A lone phenylalanine sits among methionines and leucines on the helical face of this target, an Hpt domain-containing protein from Spartinivicinus. Charged side chains border that greasy patch, and the starting design, a 78-residue minibinder, laid two helices across it. All the structures and outcomes described here came from a prediction model, and none has been tested experimentally.

The target sequence: MIESHVDLDAILELKAVMEDEFAMLVETFMRDSSMRIEGMASAIAESDAYRLRELAHSMKGSCFNMGIMPLGNMCLTLEEKGKKGDIRGTETVLADIEQEYKLVEGFLKSTIN

The starting binder: KRFRRGGGEEEENAELKELLEIVRKLIREVLEEVREALEEMEESGEDDDDDTTKIIEEAFEVVGALVKILRELKELMR

The two are predicted to dock like this:
């Protein structure tokens, strides 16, 4: 159920009010999110808790602004671990983020075709 | 202006439609800046440039605020 992964009403409202610019917003979100996920993987591999915190914080913000709450909450979890300097378990959270992002990405691509 | 009437609904809708267009234009300009920043990151190979990352963060915050304004304007058109 896509409604459990995104605020469908919010996304459809965004599409309606943004008209031609909606595709640009979605494409921008997807490029930015992909780059941040890659960055978070690198930060975890290097045990760089500060960089992990900063990337997760940014992606959390983008997700919340788009109404993509479960993905944003997973980013919040990773941000909190980064704040504590606790790298343990972050690979599992990132795997959850990657899986959730794949679902969200598929949906978002369908809104702009 | 305590009293208004006449053809107010059609004129209010036209004015609100103009405001919506202005907000859309602002969103497009912000997204163009983000797209340019992302292209620079890809060409340079620097994924974690702090200045570029902050520009993108601020842009999405601006987009979120503008979308909220668009939603409020649409409710006023009802």
């Amino acid at each position: 159920m896509i409604e459990s992964h995104v605020d469908l009403d919010a996304i459809l409202e965004l599409k309606a009010v943004m008209e031609d610019e909606f595709a640009m917003l979605v494409e921008t979100f997807m490029r930015d999110s992909s780059m941040r996920i890659e960055g978070m993987a690198s930060a975890i591999a290097e045990s760089d808790a500060y960089r992990l915190r900063e990337l997760a914080h940014s992606m959390k913000g983008s997700c919340f602004n788009m109404g993509i709450m479960p993905l944003g909450n997973m980013c919040l979890t990773l941000e909190e671990k980064g704040k504590k300097g606790d790298i343990r378990g972050t690979e599992t959270v990132l795997a959850d983020i990657e899986q959730e992002y794949k679902l969200v990405e598929g949906f978002l691509k369908s809104t702009i075709n | 202006k305590r009293f208004r009437r006449g053809g107010g609904e059609e004129e209010e809708n036209a004015e609100l439609k103009e405001l919506l267009e202005i907000v859309r234009k602002l969103i497009r300009e912000v997204l163009e800046e983000v797209r340019e920043a992302l292209e620079e990151m890809e060409e340079s190979g620097e994924d974690d440039d702090d200045d570029t990352t902050k520009i993108i963060e601020e842009a999405f915050e601006v987009v979120g605020a503008l979308v909220k304004i668009l939603r409020e304007l649409k409710e006023l058109m009802r």

Each trial mutated the best design so far, called the baseline, and was compared with it. Mutations always refer to the binder.

The first trial was R24S. Arg24, on the first helix, formed a salt bridge with the target's Glu19, hydrogen-bonded to the backbone of Val17 and lay against Met18. Predicted affinity was essentially unchanged, so the baseline stayed. Serine gave up those contacts and only grazed the target's Glu21, suggesting that the arginine contributed less than its reach implied.

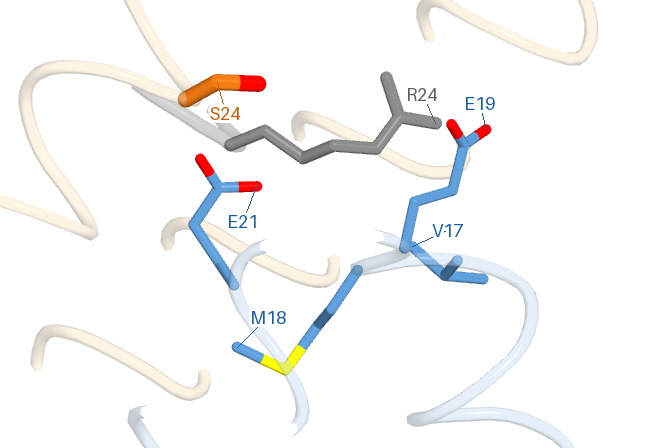
R24S beside target residues Val17, Met18, Glu19 and Glu21, with the old side chain in gray, the new one in orange and the target's residues in blue. These views use one predicted model apiece and draw its polar contacts as dashes; the text follows the consensus of the predictions, so the two can differ.

F60T/V67Y changed the second helix, where Phe60 rested on the target's Thr28, Phe29 and Ser62, and Val67 touched its Leu14. The pair was predicted to weaken binding greatly, and the model could not place the binder reliably. Losing a broad ring or crowding in a tyrosine could each be responsible.

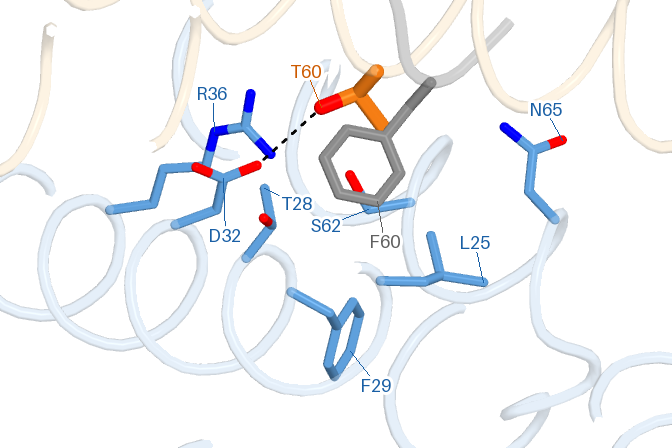
F60T, with target residues including Thr28, Phe29 and Ser62.

V63G removed a side chain that only brushed the target's Leu25. By the model, this variant was less likely to bind, and its position was uncertain. So faint a contact hardly explains the loss, but glycine makes a backbone more flexible and may have destabilized the helix.

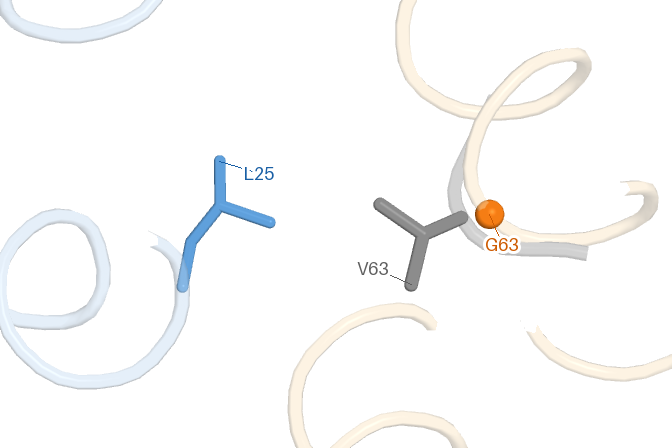
V63G next to the target's Leu25.

In T53S/I56V, the original Thr53 just reached the target's Arg36 and Ser58, while Ile56 leaned on its Asp32. Predicted binding held steady, and neither mutation was kept. The serine hydrogen-bonded to Arg36, and the valine made only glancing contact with Asp32 and Arg36. A small polar gain may have offset a small loss of packing.

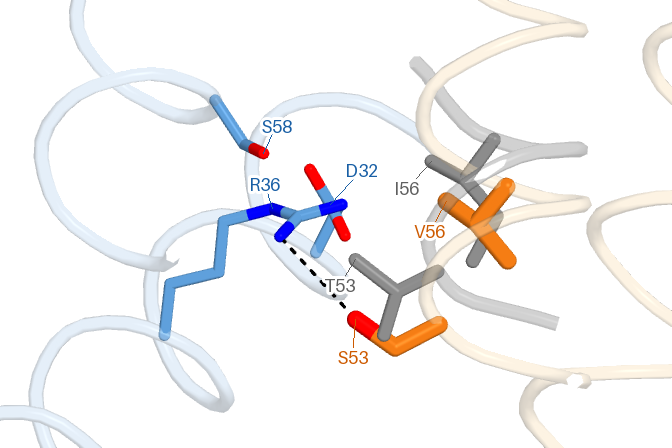
T53S/I56V among the target's Asp32, Arg36 and Ser58.

I56K/G64Q replaced that same isoleucine over the target's Asp32, along with a glycine that skimmed its Asn65. Predicted affinity decreased, and no dependable arrangement emerged. Lysine might pair with Asp32 in principle, but the target's Arg36 is nearby too, and glutamine needs room that glycine does not. The trial could not separate these effects.

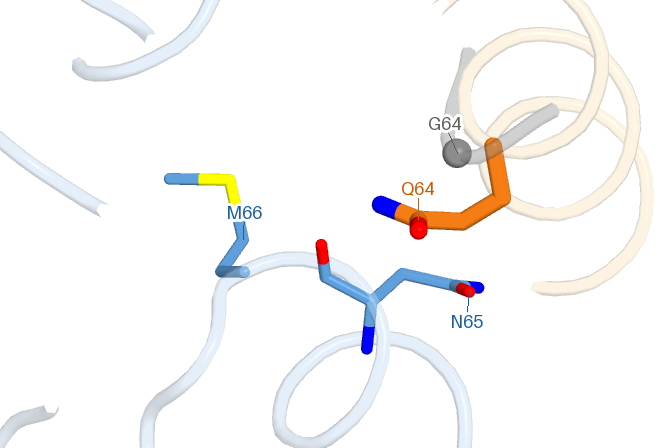
G64Q near the target's Asn65 and Met66, with the variant laid onto the earlier design's pose.

Next came L38F/F60Y. Leu38 nestled against the target's Arg31, Asp32 and Met35, and Phe60 covered the patch around its Phe29. These mutations were predicted to impair binding, and the model was unsure where the binder sat. Both add bulk, so either could have overfilled its space.

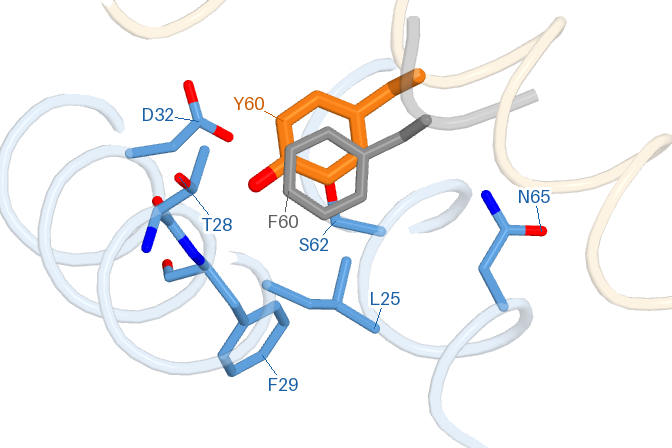
F60Y, with target residues including Leu25, Phe29, Ser62 and Asn65.

V63I returned to the valine at the edge of the target's Leu25. It made no appreciable difference to predicted affinity and was set aside. Isoleucine touched Leu25 just as lightly. Together with the glycine result, this suggested that the position benefits from a hydrophobic side chain but gains nothing from an extra carbon.

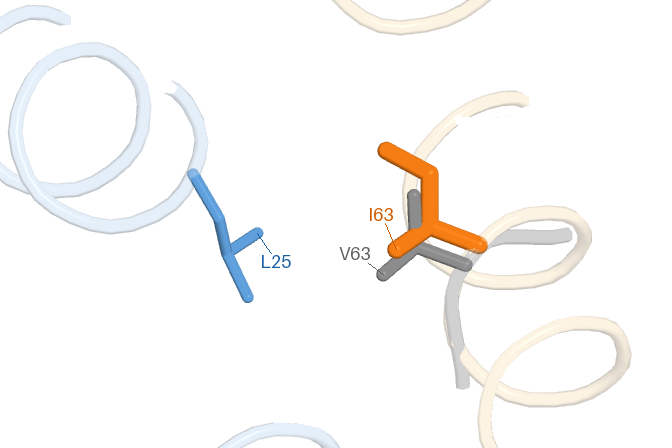
V63I next to the target's Leu25.

E42V/E57D altered two glutamates: Glu42 formed a salt bridge with the target's Arg31, and Glu57 hydrogen-bonded to its Ser58. The variant was about as likely to bind, by the model, and the baseline remained. Aspartate preserved the hydrogen bond, while valine made no lasting contact. The salt bridge seemed dispensable here, as solvent-exposed ones often are.

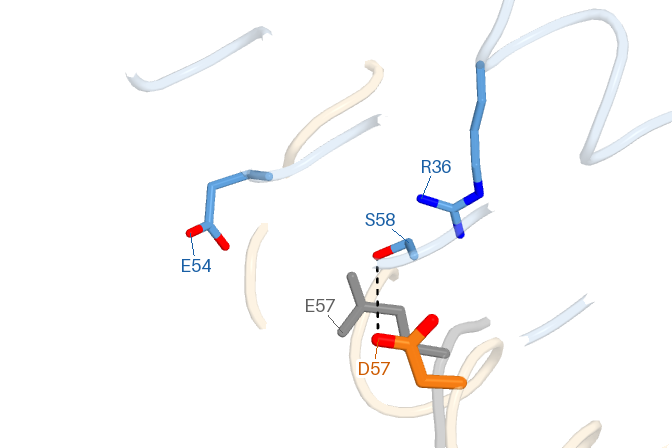
E57D with the target's Arg36, Glu54 and Ser58.

L38D/F60D put acids in place of the leucine by the target's Met35 and the phenylalanine on its Phe29. Predicted affinity stayed about level, and the pair was not carried forward. Asp38 formed a salt bridge with the target's Arg31 and still touched Met35, while Asp60 paired with Arg36. Both also came close to the like-charged Asp32. The new ion pairs may have compensated for lost packing, so an aromatic ring was not the only workable choice at position 60.

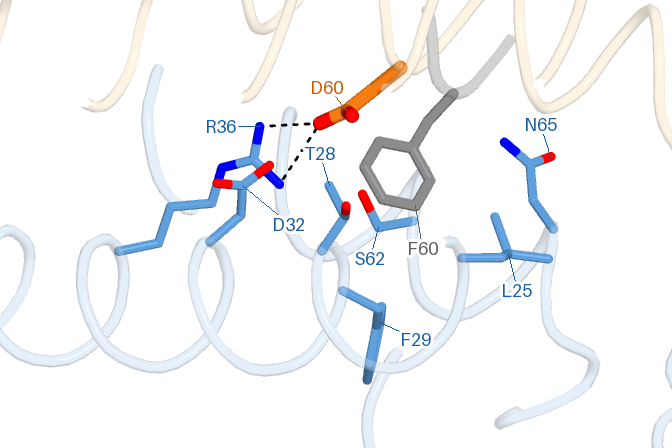
F60D, with target residues including Phe29, Asp32 and Arg36.

I27K swapped out an isoleucine that lay against the target's Met18. The mutation was predicted to weaken binding, leaving no well-defined complex. A charged amine is probably a poor partner for methionine, even with acidic residues close by.

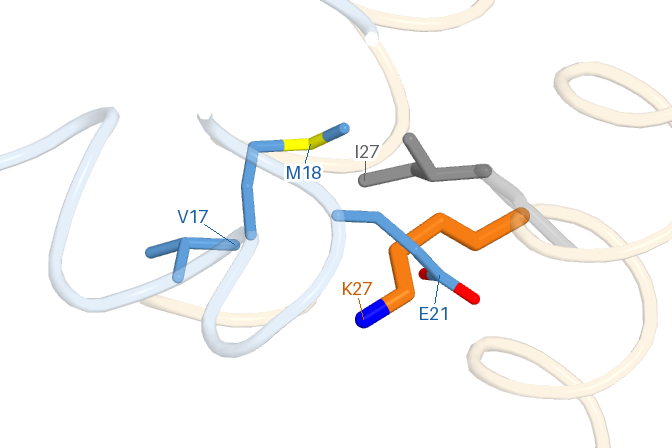
I27K beside the target's Val17, Met18 and Glu21.

I56V/R71K shortened the isoleucine on the target's Asp32 and an arginine that rested against its Glu13. Predicted affinity increased, and this design became the baseline. Val56 still met Asp32, while Lys71 formed a salt bridge with Glu13 and lay along the target's Val17. Elsewhere, the binder's Thr53 gained a hydrogen bond to Arg36, and its Ile27 moved from Met18 to Glu21. Lysine's mix of charge and hydrocarbon plausibly suited this spot, though neither mutation was tried alone.

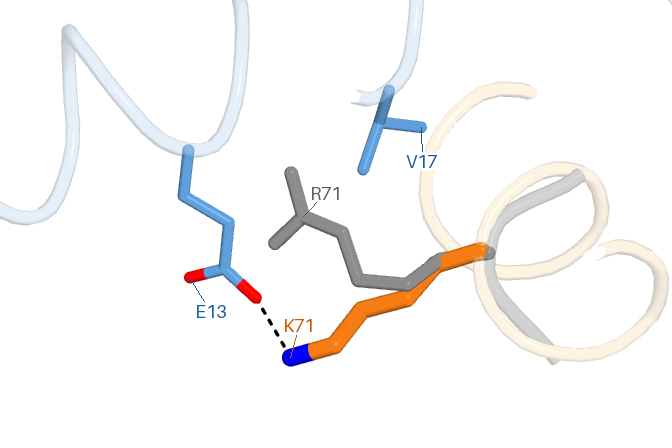
R71K with the target's Glu13 and Val17, the old binder laid onto the new pose.

D49E lengthened an aspartate that had no consistent contact with the target. This was predicted to strengthen binding, and it joined the baseline. Glu49 formed a salt bridge with the target's Arg51 and settled against Leu55, apparently because the extra methylene supplied the necessary reach. The binder's Glu46 also engaged Arg51, while its Asp47 let go.

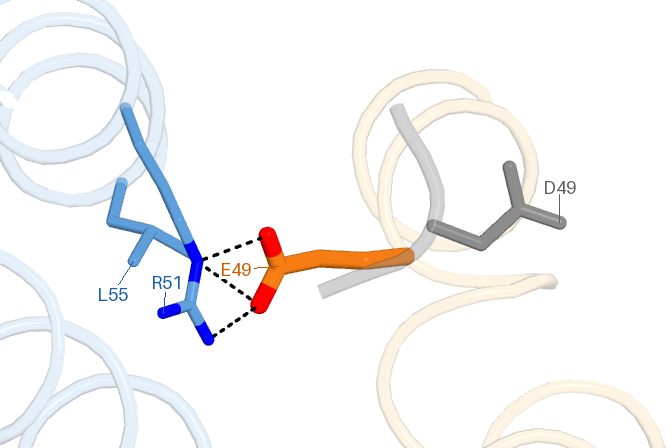
D49E with the target's Arg51 and Leu55.

Then came T52D/F60S. Thr52 scarcely reached the target's Arg36, whereas Phe60 by now spanned its Leu25, Thr28, Phe29, Ser62 and Met66. The model judged the variant far less likely to bind and found no convincing placement. Serine offers neither the ring's surface nor the charge that let aspartate pair with Arg36, although T52D may have contributed too.

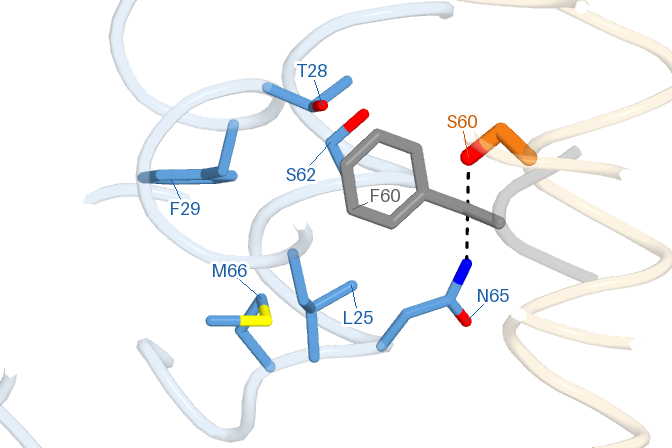
F60S amid target residues including Leu25, Phe29 and Met66.

L38M/V67L exchanged hydrophobic residues at the leucine over the target's Arg31, Asp32 and Met35, and at the valine now touching its Leu14, Val17 and Met18. Predicted affinity fell sharply. Met38 kept the same partners, but Leu67 left Val17 and Met18 and met the target's Ala10, Leu14 and Met66. That shift hints at a poorer fit at position 67, without clearing the methionine.

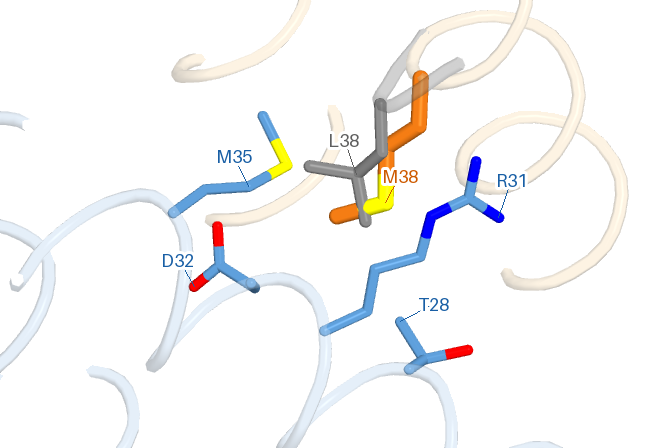
L38M with the target's Thr28, Arg31, Asp32 and Met35.

E42M/E57A replaced Glu42, which paired with the target's Arg31 and touched Met35, and Glu57, which rested on its Ser58. Together they were predicted to impair binding severely. Met42 kept only the Met35 contact, and Ala57 barely reached the target's Arg36 and Ser58. The contacts do not explain so large a drop. Since the earlier E42V/E57D pair was tolerated, losing the acid at 57, or both acids at once, may have mattered.

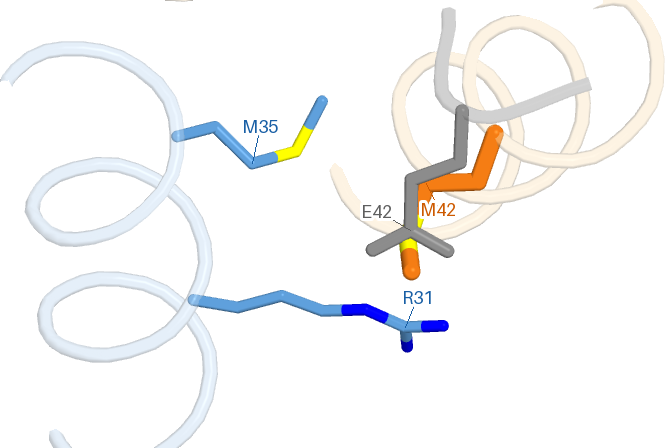
E42M with the target's Arg31 and Met35.

F60K/V67A changed the ring on the target's Phe29 patch and the valine against its Leu14, Val17 and Met18. Binding was predicted to be much weaker, with no trustworthy pose. Alanine would leave less hydrophobic surface, and lysine would bring a positive charge near the target's Arg36. Either could account for the loss.

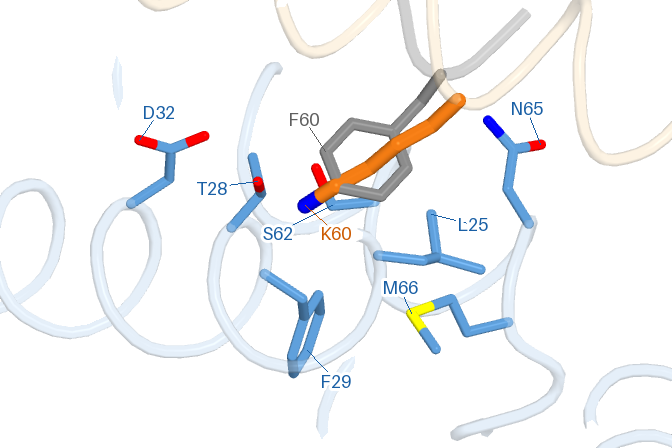
F60K, with target residues including Leu25, Phe29, Asp32 and Met66.

In R24K/L31N, the outgoing arginine paired with the target's Glu19, Asp20 and Glu21, and the leucine sat on its Met24, Leu25 and Thr28. The variant was less likely to bind, by the model. Lys24 retained only the Glu19 bridge, Asn31 touched only Met24, and the binder shifted, pulling its Leu38 off the target's Asp32 and Met35. Because serine had been tolerated at 24, a polar amide on the greasy surface at 31 is the likelier cause.

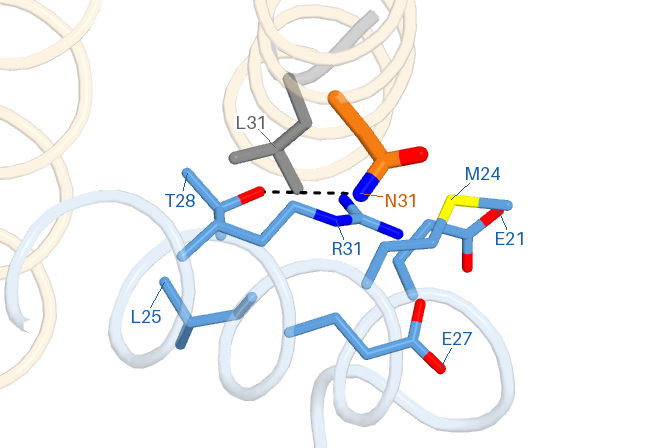
L31N, with target residues including Met24, Leu25 and Thr28.

D50A/T53N changed an aspartate with no regular target partner and the threonine hydrogen-bonded to the target's Arg36. The pair was predicted to improve binding and became the baseline. Asn53 kept the hydrogen bond and also touched the target's Ser58, which the binder's Glu57 released. Ala50 made no stable contact, but alanine favors helices and may have eased repulsion in this acidic stretch. Either mutation could have supplied the gain.

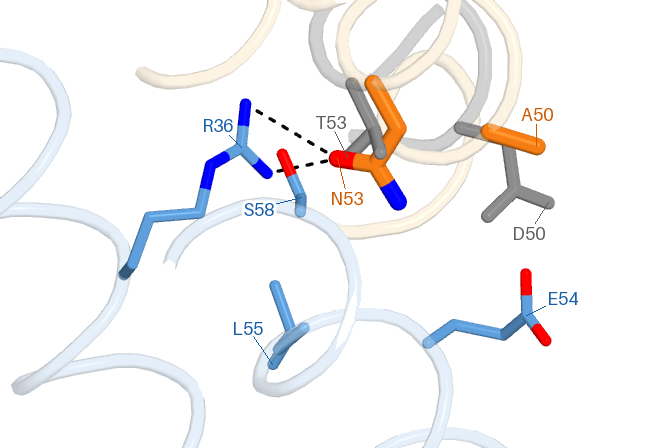
D50A/T53N with the target's Arg36, Glu54, Leu55 and Ser58.

That design was the best overall. It carried D49E, D50A, T53N, I56V and R71K, had a confidently modelled interface, and was predicted to bind far more strongly than the start.

The final binder: KRFRRGGGEEEENAELKELLEIVRKLIREVLEEVREALEEMEESGEDDEADTNKIVEEAFEVVGALVKILKELKELMR

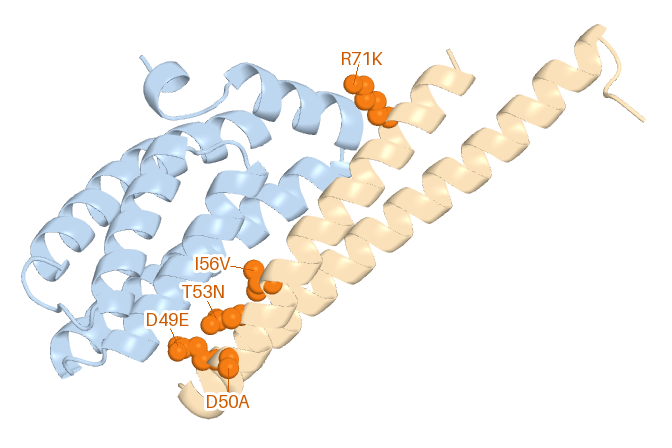
The whole final complex, with the target in pale blue, the binder in pale orange and side chains that differ from the start as orange spheres.

For this target, the predictions favor a closely fitted hydrophobic center. The binder's Leu31 covered the target's Met24, Leu25 and Thr28, its Leu38 met Met35, its Phe60 lay on Leu25, Phe29 and Met66, and its Val67 touched Leu14, Val17 and Met18. The evidence for these positions came from paired mutations, and the only replacements at 38 and 60 that held level were aspartates, introduced together, that reached the target's arginines.

Around that center, the predictions favor polar side chains with the right reach: glutamate at binder position 49 for the target's Arg51, the one gain traced to a single mutation, a hydrogen-bonding residue such as asparagine at 53 for Arg36, and lysine at 71 for Glu13. They argue against glycine at 63 and lysine at 27 and, less directly, against resizing Val67, making position 31 polar or removing the acids at both 42 and 57.